Engineer: The target is a bacterial HTH domain protein: MNVGLNVGLNKTEKKVIEILIENPSVTSVELAEKVGVTKRTIERAFKSLQEKKMIERIGSKRDGNWIVVR

The starting binder is an antibody Fv: VH: EVQLVQSGAEVKKPGSSVKVSCKASGYTFNTLGFSWVRQAPGQGLEWMGEIFLIIDKAYYAQKFQGRVTITADESTSTAYMELSSLRSEDTAVYYCARLVLIGDIQEKYWGQGTLVTVSS VL: NFMLTQPHSVSESPGKTVTISCTRSSGSISSHLIQWYQQRPGSAPTTVIYRGSNRASGVPDRFSGSIDSSSNSASLTISGLKTEDEADYYCQSFDGSTHSWVFGGGTKLTVL

The two are predicted to dock like this:
């Protein structure tokens, strides 16, 4: 059984994680602004982090938020 | 069989410091963080702080800011909580806790607790 | 910052249903930030519910969590009460303004 995931995060992914830890209600638009990257870059980071099981989507697609798996 | 094993009970004098350890065993973690929670005798749970190793950052409850330091050593899978300037009201059981991913299952594990008694 | 208020104690007979409330004093309650913990005497806490309504591993489906926005509260509901459910129960939520987790005061459940 894999009891943990070995994670290598790039700078954008780490910043996204940090902001989500501090503000679980943040949107991708707000993240893009805070990190200084495009919304598309944030969305790719979400996909990467989700594949690494570091974040999960909560709620509906329309009303949902991303949270850090903690 | 994931376990968090904490260091043993301690008796301390007012004004001293205590450092409690919490060793994760059983397997290597995808470590998002260690949390520390305390419970005074007959009282409820009180969050003290947490550390996220992946971003190398610790967060503390405002009540403990300046007196608590939370660290971790990934090579030994051990987290530490140090509380300084101890007072009698710091007498409590101190728990560590950690979220672990086992496949698609998320589990939060708690240490057995460490009693710290502060008495003159 | 805010407080989470729980009843100090609740009691109910085996086989019945109990609901433990957790009311947030200011700011809107958010389901994805609510956890419930069980603590038996002399033991460490264990997670019962995470993110409002998700049962932790090994927790029977007779335990459920819910949110009531109108009363700004979360609830832990335990149906089919068993004597083994006798414990203290704590809710927890996040205070973004101080980056800290807040516990409710705890509820002692007695199964008579």
């Amino acid at each position: 059984m894999n009891v943990g995931l070995n994670v290598g995060l790039n700078k954008t992914e780490k910043k996204v994680i940090e902001i989500l830890i501090e503000n679980p209600s943040v949107t991708s638009v707000e993240l893009a602004e805070k990190v200084g990257v495009t919304k598309r870059t944030i969305e790719r980071a979400f996909k990467s982090l989700q594949e690494k099981k570091m974040i999960e989507r909560i709620g509906s697609k329309r009303d949902g938020n991303w949270i850090v798996v903690r | 069989e994931v376990q968090l094993v904490q260091s043993g009970a301690e008796v301390k004098k007012p004004g001293s410091s205590v450092k409690v350890s919490c060793k994760a065993s059983g397997y290597t973690f995808n470590t998002l963080g260690f949390s520390w929670v305390r419970q005074a005798p007959g009282q409820g749970l009180e969050w003290m702080g947490e550390i996220f190793l992946i971003i190398d950052k610790a967060y503390y409850a405002q009540k403990f800011q300046g007196r608590v330091t939370i660290t971790a050593d990934e090579s030994t899978s051990t987290a530490y909580m140090e509380l300084s300037s101890l007072r009698s009201e710091d007498t409590a059981v101190y728990y560590c806790a950690r979220l672990v991913l086992i496949g698609d299952i998320q589990e939060k594990y708690w240490g057995q607790g460490t009693l710290v008694t502060v008495s003159s | 910052n805010f407080m989470l208020t729980q009843p100090h104690s609740v009691s109910e007979s085996p086989g019945k249903t109990v609901t433990i409330s957790c009311t947030r004093s200011s700011g809107s309650i958010s389901s994805h930030l609510i956890q419930w913990y069980q603590q038996r005497p002399g033991s460490a806490p264990t997670t019962v519910i995470y993110r409002g309504s998700n049962r932790a591993s090994g927790v029977p489906d007779r335990f459920s969590g819910s949110i009531d926005s109108s009363s700004n509260s979360a609830s832990l509901t335990i149906s089919g009460l068993k004597t083994e459910d006798e414990a203290d129960y704590y809710c927890q939520s996040f205070d973004g303004s101080t980056h800290s987790w807040v516990f409710g005061g705890g509820t002692k459940l007695t199964v008579l």

Where do they meet?

Analyst: Numbering is sequential along each chain, with H: and L: marking the antibody's heavy and light chains and no prefix for the target. CDR-H2 lies against a helix bearing K14, I17, E18, I21 and E22. CDR-H1 and CDR-H3 together reach K53, M54 and V69, the light chain meets strand residues E56 and I67, and both chains surround the terminal R70. All structures and effects on binding here are computed predictions, plausible guesses rather than measurements.

Engineer: Call the best design so far the template. What does H:F52G in CDR-H2 do to it?

Analyst: That candidate is predicted to bind far more weakly. The phenylalanine rests against I21 and R70, spanning the helix and the target's end. Glycine probably leaves a hole there, though the candidate cannot be placed reliably enough to read its contacts.

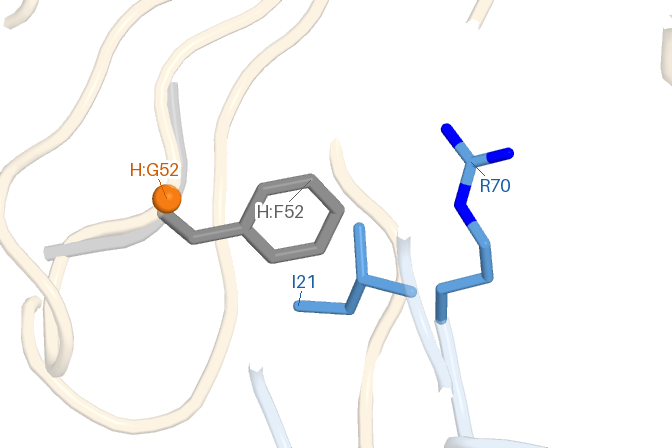
H:F52G laid onto the template's pose, with the old side chain in gray, the new residue in orange and target I21 and R70 in blue. Throughout, dashed lines are the polar contacts of just the one model drawn; some don't hold up in repeat predictions, and the text doesn't count them.

Engineer: What about H:D104Y in CDR-H3?

Analyst: Predicted binding is about the same. Aspartate forms a salt bridge with K53, whereas tyrosine leans against that lysine. One kind of contact may compensate for the other. The template keeps aspartate.

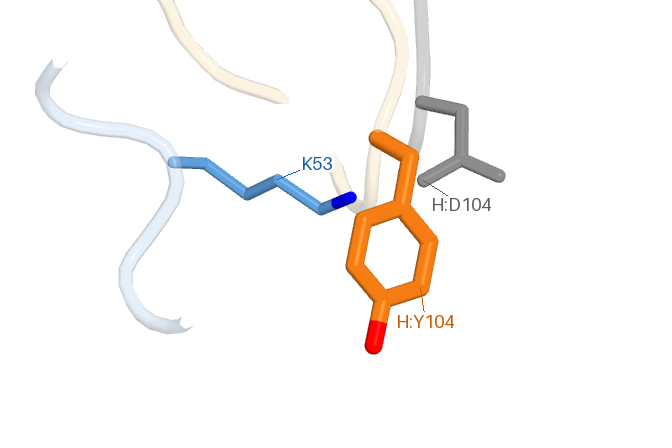
H:D104Y beside target K53.

Engineer: And L:W101L in CDR-L3?

Analyst: No real change in affinity is expected, so tryptophan stays. Its ring lies against R70, while leucine only grazes that residue and the pose moves. The large ring seems dispensable in this template.

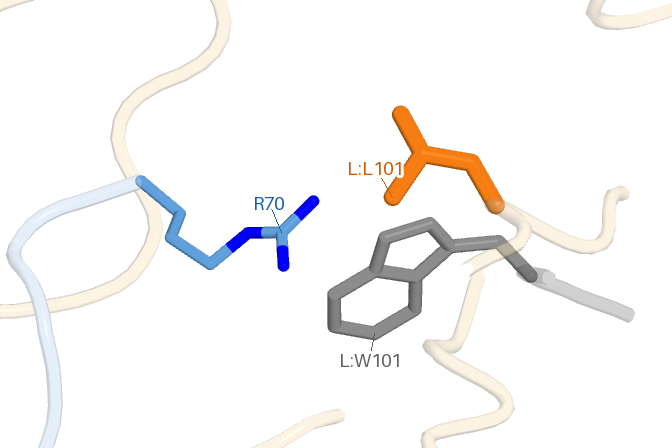
L:W101L with target R70.

Engineer: H:I102E puts a charge into CDR-H3. What follows?

Analyst: It is predicted to be neutral and is not carried forward. Neither side chain holds a lasting contact with the target, which may explain the tolerance. Elsewhere, H:I55 loses touch with I17 at no apparent cost.

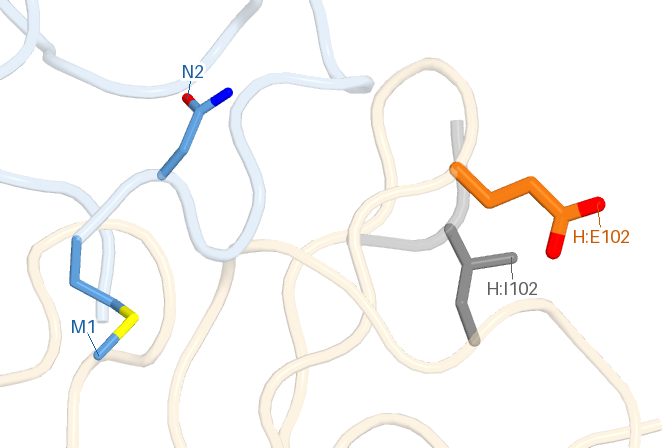
H:I102E with target M1 and N2.

Engineer: How does H:K57Y in CDR-H2 fare?

Analyst: It is a predicted loss, so lysine remains. The lysine lies along E18 and forms salt bridges with both E18 and E22. The candidate's placement is uncertain, but removing a positive charge from this acidic helix face is a likely cause.

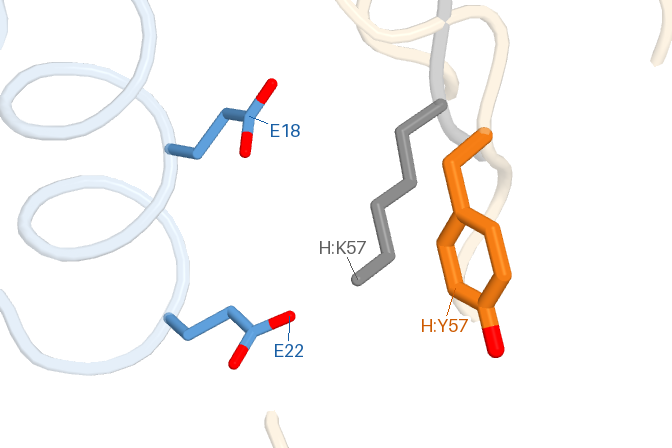
H:K57Y with target E18 and E22.

Engineer: H:E50D keeps a CDR-H2 charge on a shorter side chain. Does that matter?

Analyst: Computed binding hardly changes. Glutamate reaches R70 for a salt bridge, while aspartate, one carbon shorter, makes no consistent contact. That bridge apparently adds little here, although the template retains it.

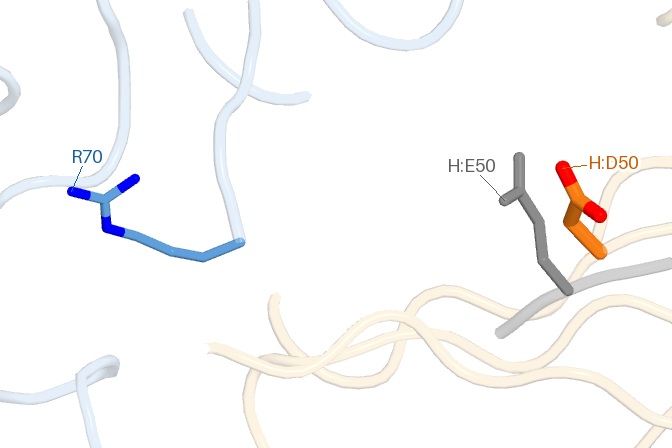
H:E50D and target R70.

Engineer: What happens with L:H99N in CDR-L3?

Analyst: This candidate is predicted to bind more tightly and becomes the template. Histidine sits against I21 and E22, and the smaller asparagine only brushes them. Reduced contact does not itself explain the result, though the ring may have fitted awkwardly.

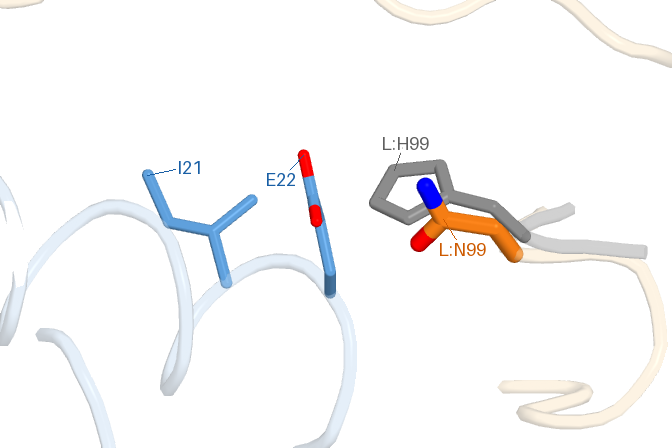
L:H99N beside target I21 and E22.

Engineer: On that template, what does H:G33L in CDR-H1 do?

Analyst: It is expected to enhance affinity and is carried forward. Glycine has no stable contact, whereas leucine settles against R70. The pose also adjusts: L:N99 gains a hydrogen bond to R70 and H:L32 meets L5, while H:L99 leaves V69 and H:L101 leaves K53. Filling space beside the arginine plausibly helps, but the rearrangement may contribute too.

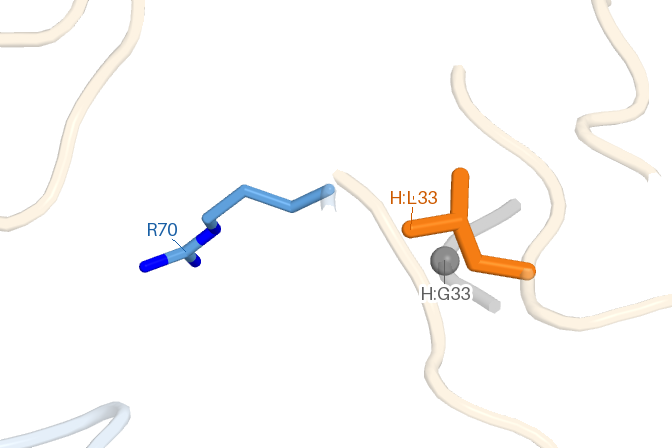
H:G33L with target R70.

Engineer: And H:L33Y at the same position?

Analyst: That is expected to reduce affinity, so leucine stays. Tyrosine keeps the contact with R70 and hydrogen bonds to its backbone, as L:Q35 now does too. However, H:L32 comes away from L5 and V69. The larger ring may disturb neighbouring packing by more than the hydrogen bonds repay.

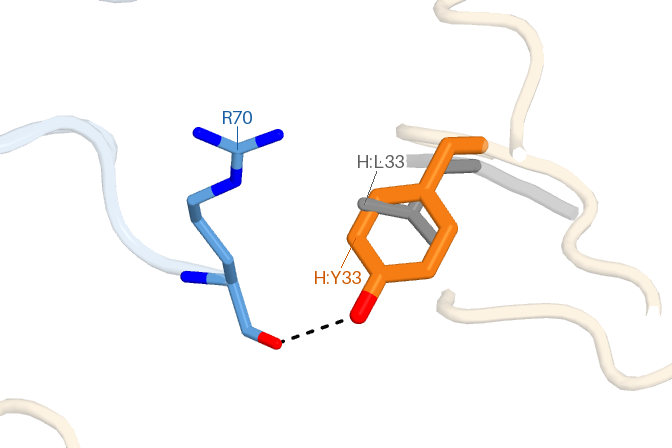
H:L33Y beside target R70.

Engineer: Back in CDR-H3, what about H:D104E?

Analyst: Predicted affinity is essentially level, and the template is unchanged. Glutamate preserves the salt bridge and also lies against K53, and H:L101 regains contact with that lysine. Since aspartate, tyrosine and glutamate fare alike, this position looks permissive.

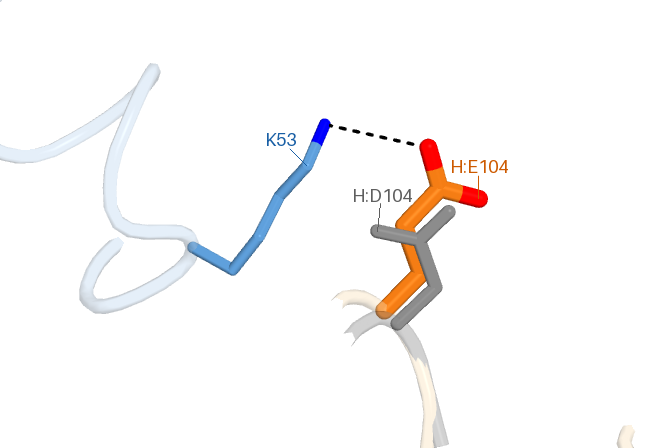
H:D104E with target K53.

Engineer: How does H:L32Y in CDR-H1 compare?

Analyst: It brings a predicted gain and joins the template. Leucine touches L5 and V69. Tyrosine rests against M54 and V69 and adds a hydrogen bond to the V69 backbone, although H:Q106 loses its contact with V69. A ring that covers nonpolar surface while engaging a backbone group seems well suited to this spot.

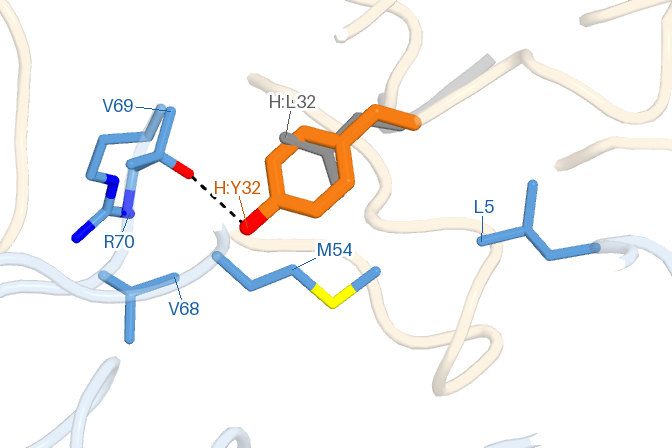
H:L32Y among target L5, M54, V68, V69 and R70.

Engineer: What does H:I55W do in CDR-H2?

Analyst: It gives a large predicted loss, so isoleucine is retained. Isoleucine fits against K14 and E18. Tryptophan instead meets I17, E18 and I21, and H:K57 loses both its packing and its salt bridge with E18. The bulky ring probably disrupts that pairing, which would agree with the result for H:K57Y.

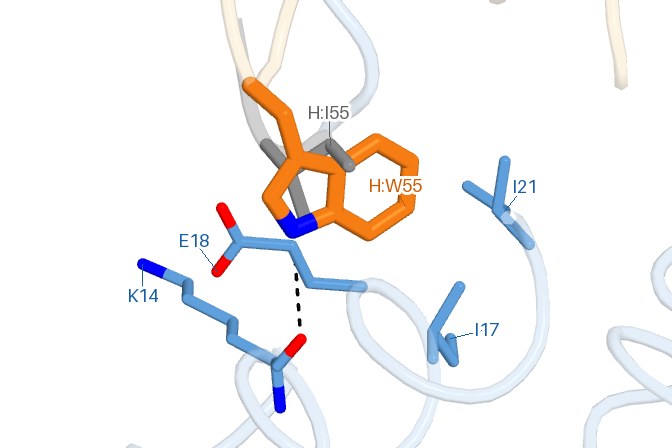
H:I55W with target K14, I17, E18 and I21.

Engineer: And L:R51S in CDR-L2?

Analyst: Modelled binding is much the same, and arginine stays. Its salt bridge with E56 gives way to a glancing contact from serine, while H:Q106 returns to V69. Either the bridge is worth little, as is common for charges exposed to water, or the regained contact offsets it.

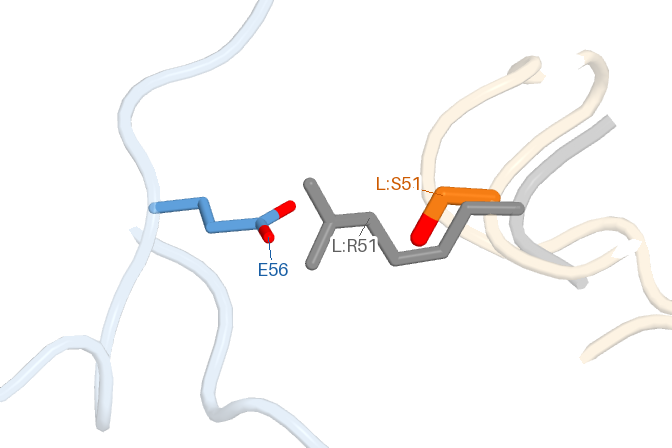
L:R51S beside target E56.

Engineer: What comes of H:L101V in CDR-H3?

Analyst: The candidate is predicted to bind more weakly and is set aside. Leucine reaches V69, but valine only skims V69 and K53. It is likely too short to maintain that hydrophobic contact.

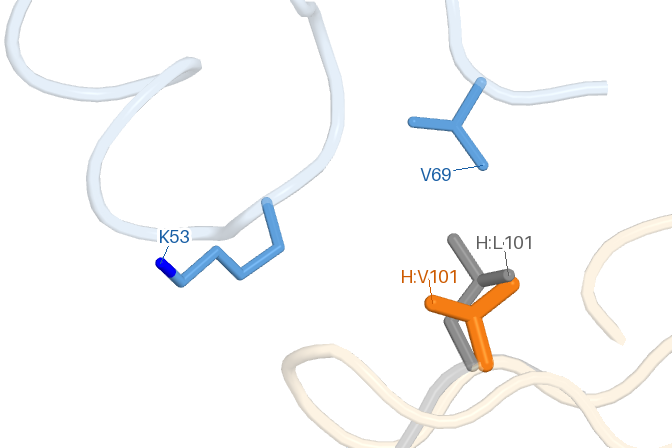
H:L101V with target K53 and V69.

Engineer: What about H:Y32A in CDR-H1?

Analyst: This substitution is expected to reduce affinity, so tyrosine remains. Alanine gives up the contacts with M54 and V69 along with the backbone hydrogen bond. H:L99 picks up V69, apparently without making up the difference. Neither alanine nor leucine tells us how much comes from tyrosine's ring and how much from its hydroxyl.

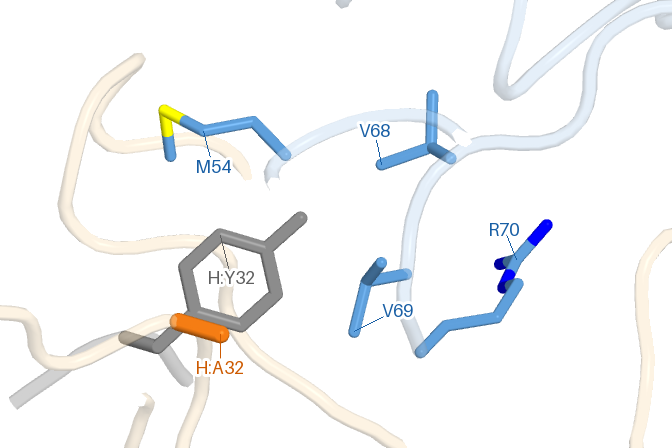
H:Y32A with target M54, V68, V69 and R70.

Engineer: L:F94Y adds a hydroxyl in CDR-L3. What is the outcome?

Analyst: A predicted loss, and the template keeps phenylalanine. That ring, next to P24 in the starting design, lies against R70 in this template. Tyrosine holds the contact and adds a hydrogen bond to R70, but the pose changes and L:N99 loses its own bond to that arginine, while H:I55 gains I17. The hydroxyl may simply displace an existing partner at some cost in fit.

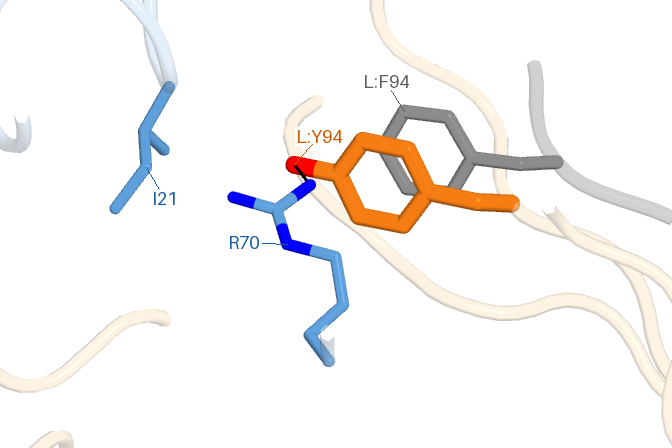
L:F94Y with target I21 and R70.

Engineer: How does H:L101F in CDR-H3 turn out?

Analyst: It is predicted to bind more weakly, so leucine stays. Phenylalanine keeps V69 and adds L5, and L:R51 also reaches V69, so the contacts do not explain the loss. Taken with valine, it suggests a preference for leucine's size and shape.

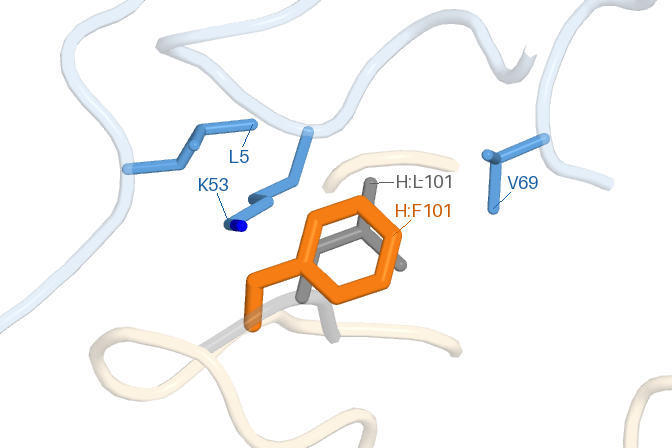
H:L101F among target L5, K53 and V69.

Engineer: And next door, H:I102F?

Analyst: Expected affinity is about unchanged, and the substitution is not adopted. Isoleucine has no persistent contact, and phenylalanine only just reaches M1 and V3. As with glutamate, the position appears peripheral.

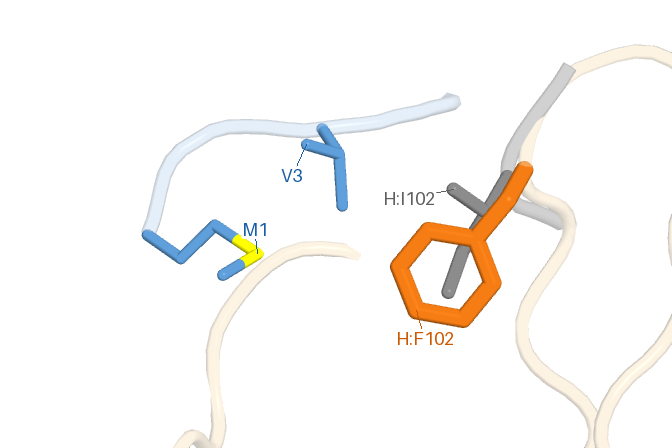
H:I102F with target M1 and V3.

Engineer: Which design comes out best overall?

Analyst: The template carrying L:H99N, H:G33L and H:L32Y. It is predicted to bind far more tightly than the start, and its interface is modelled with confidence. Its sequence is: VH: EVQLVQSGAEVKKPGSSVKVSCKASGYTFNTYLFSWVRQAPGQGLEWMGEIFLIIDKAYYAQKFQGRVTITADESTSTAYMELSSLRSEDTAVYYCARLVLIGDIQEKYWGQGTLVTVSS VL: NFMLTQPHSVSESPGKTVTISCTRSSGSISSHLIQWYQQRPGSAPTTVIYRGSNRASGVPDRFSGSIDSSSNSASLTISGLKTEDEADYYCQSFDGSTNSWVFGGGTKLTVL

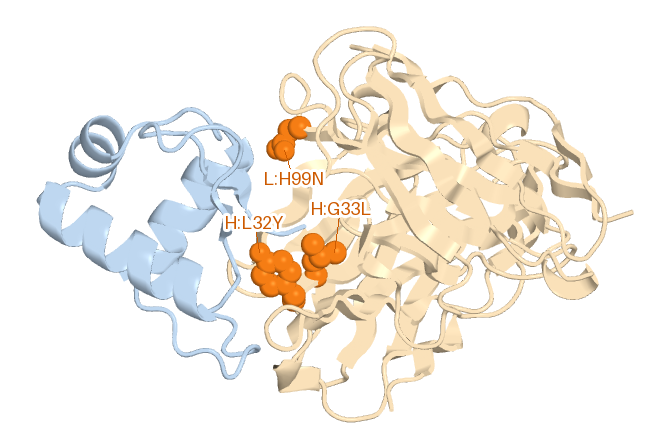
The whole final complex, with the target in pale blue, the binder in pale orange and the side chains that differ from the start as orange spheres.

Engineer: So what does this target want from a binder?

Analyst: Along the helix, the predictions favor a positive charge at H:57 facing E18 and E22, a compact hydrophobic residue at H:55, and phenylalanine at H:52 spanning I21 and R70. H:I54 and H:Y59 also touch the helix, but no candidate tests them.

Around V69, they favor tyrosine at H:32, which combines packing with a backbone hydrogen bond, and leucine at H:101. Around R70, they favor leucine at H:33, phenylalanine at L:94 and a small polar asparagine at L:99. H:102 looks tolerant, as do H:50, H:104 and L:51, where single salt bridges can go with little predicted effect.

The predictions argue against stripping the rings from H:32 or H:52, removing the charge at H:57, shortening H:101, or putting bulky aromatics at H:33, H:55 or H:101. They also disfavor extra hydrogen bonds that come at the expense of neighbouring contacts, as with tyrosine at H:33 or L:94.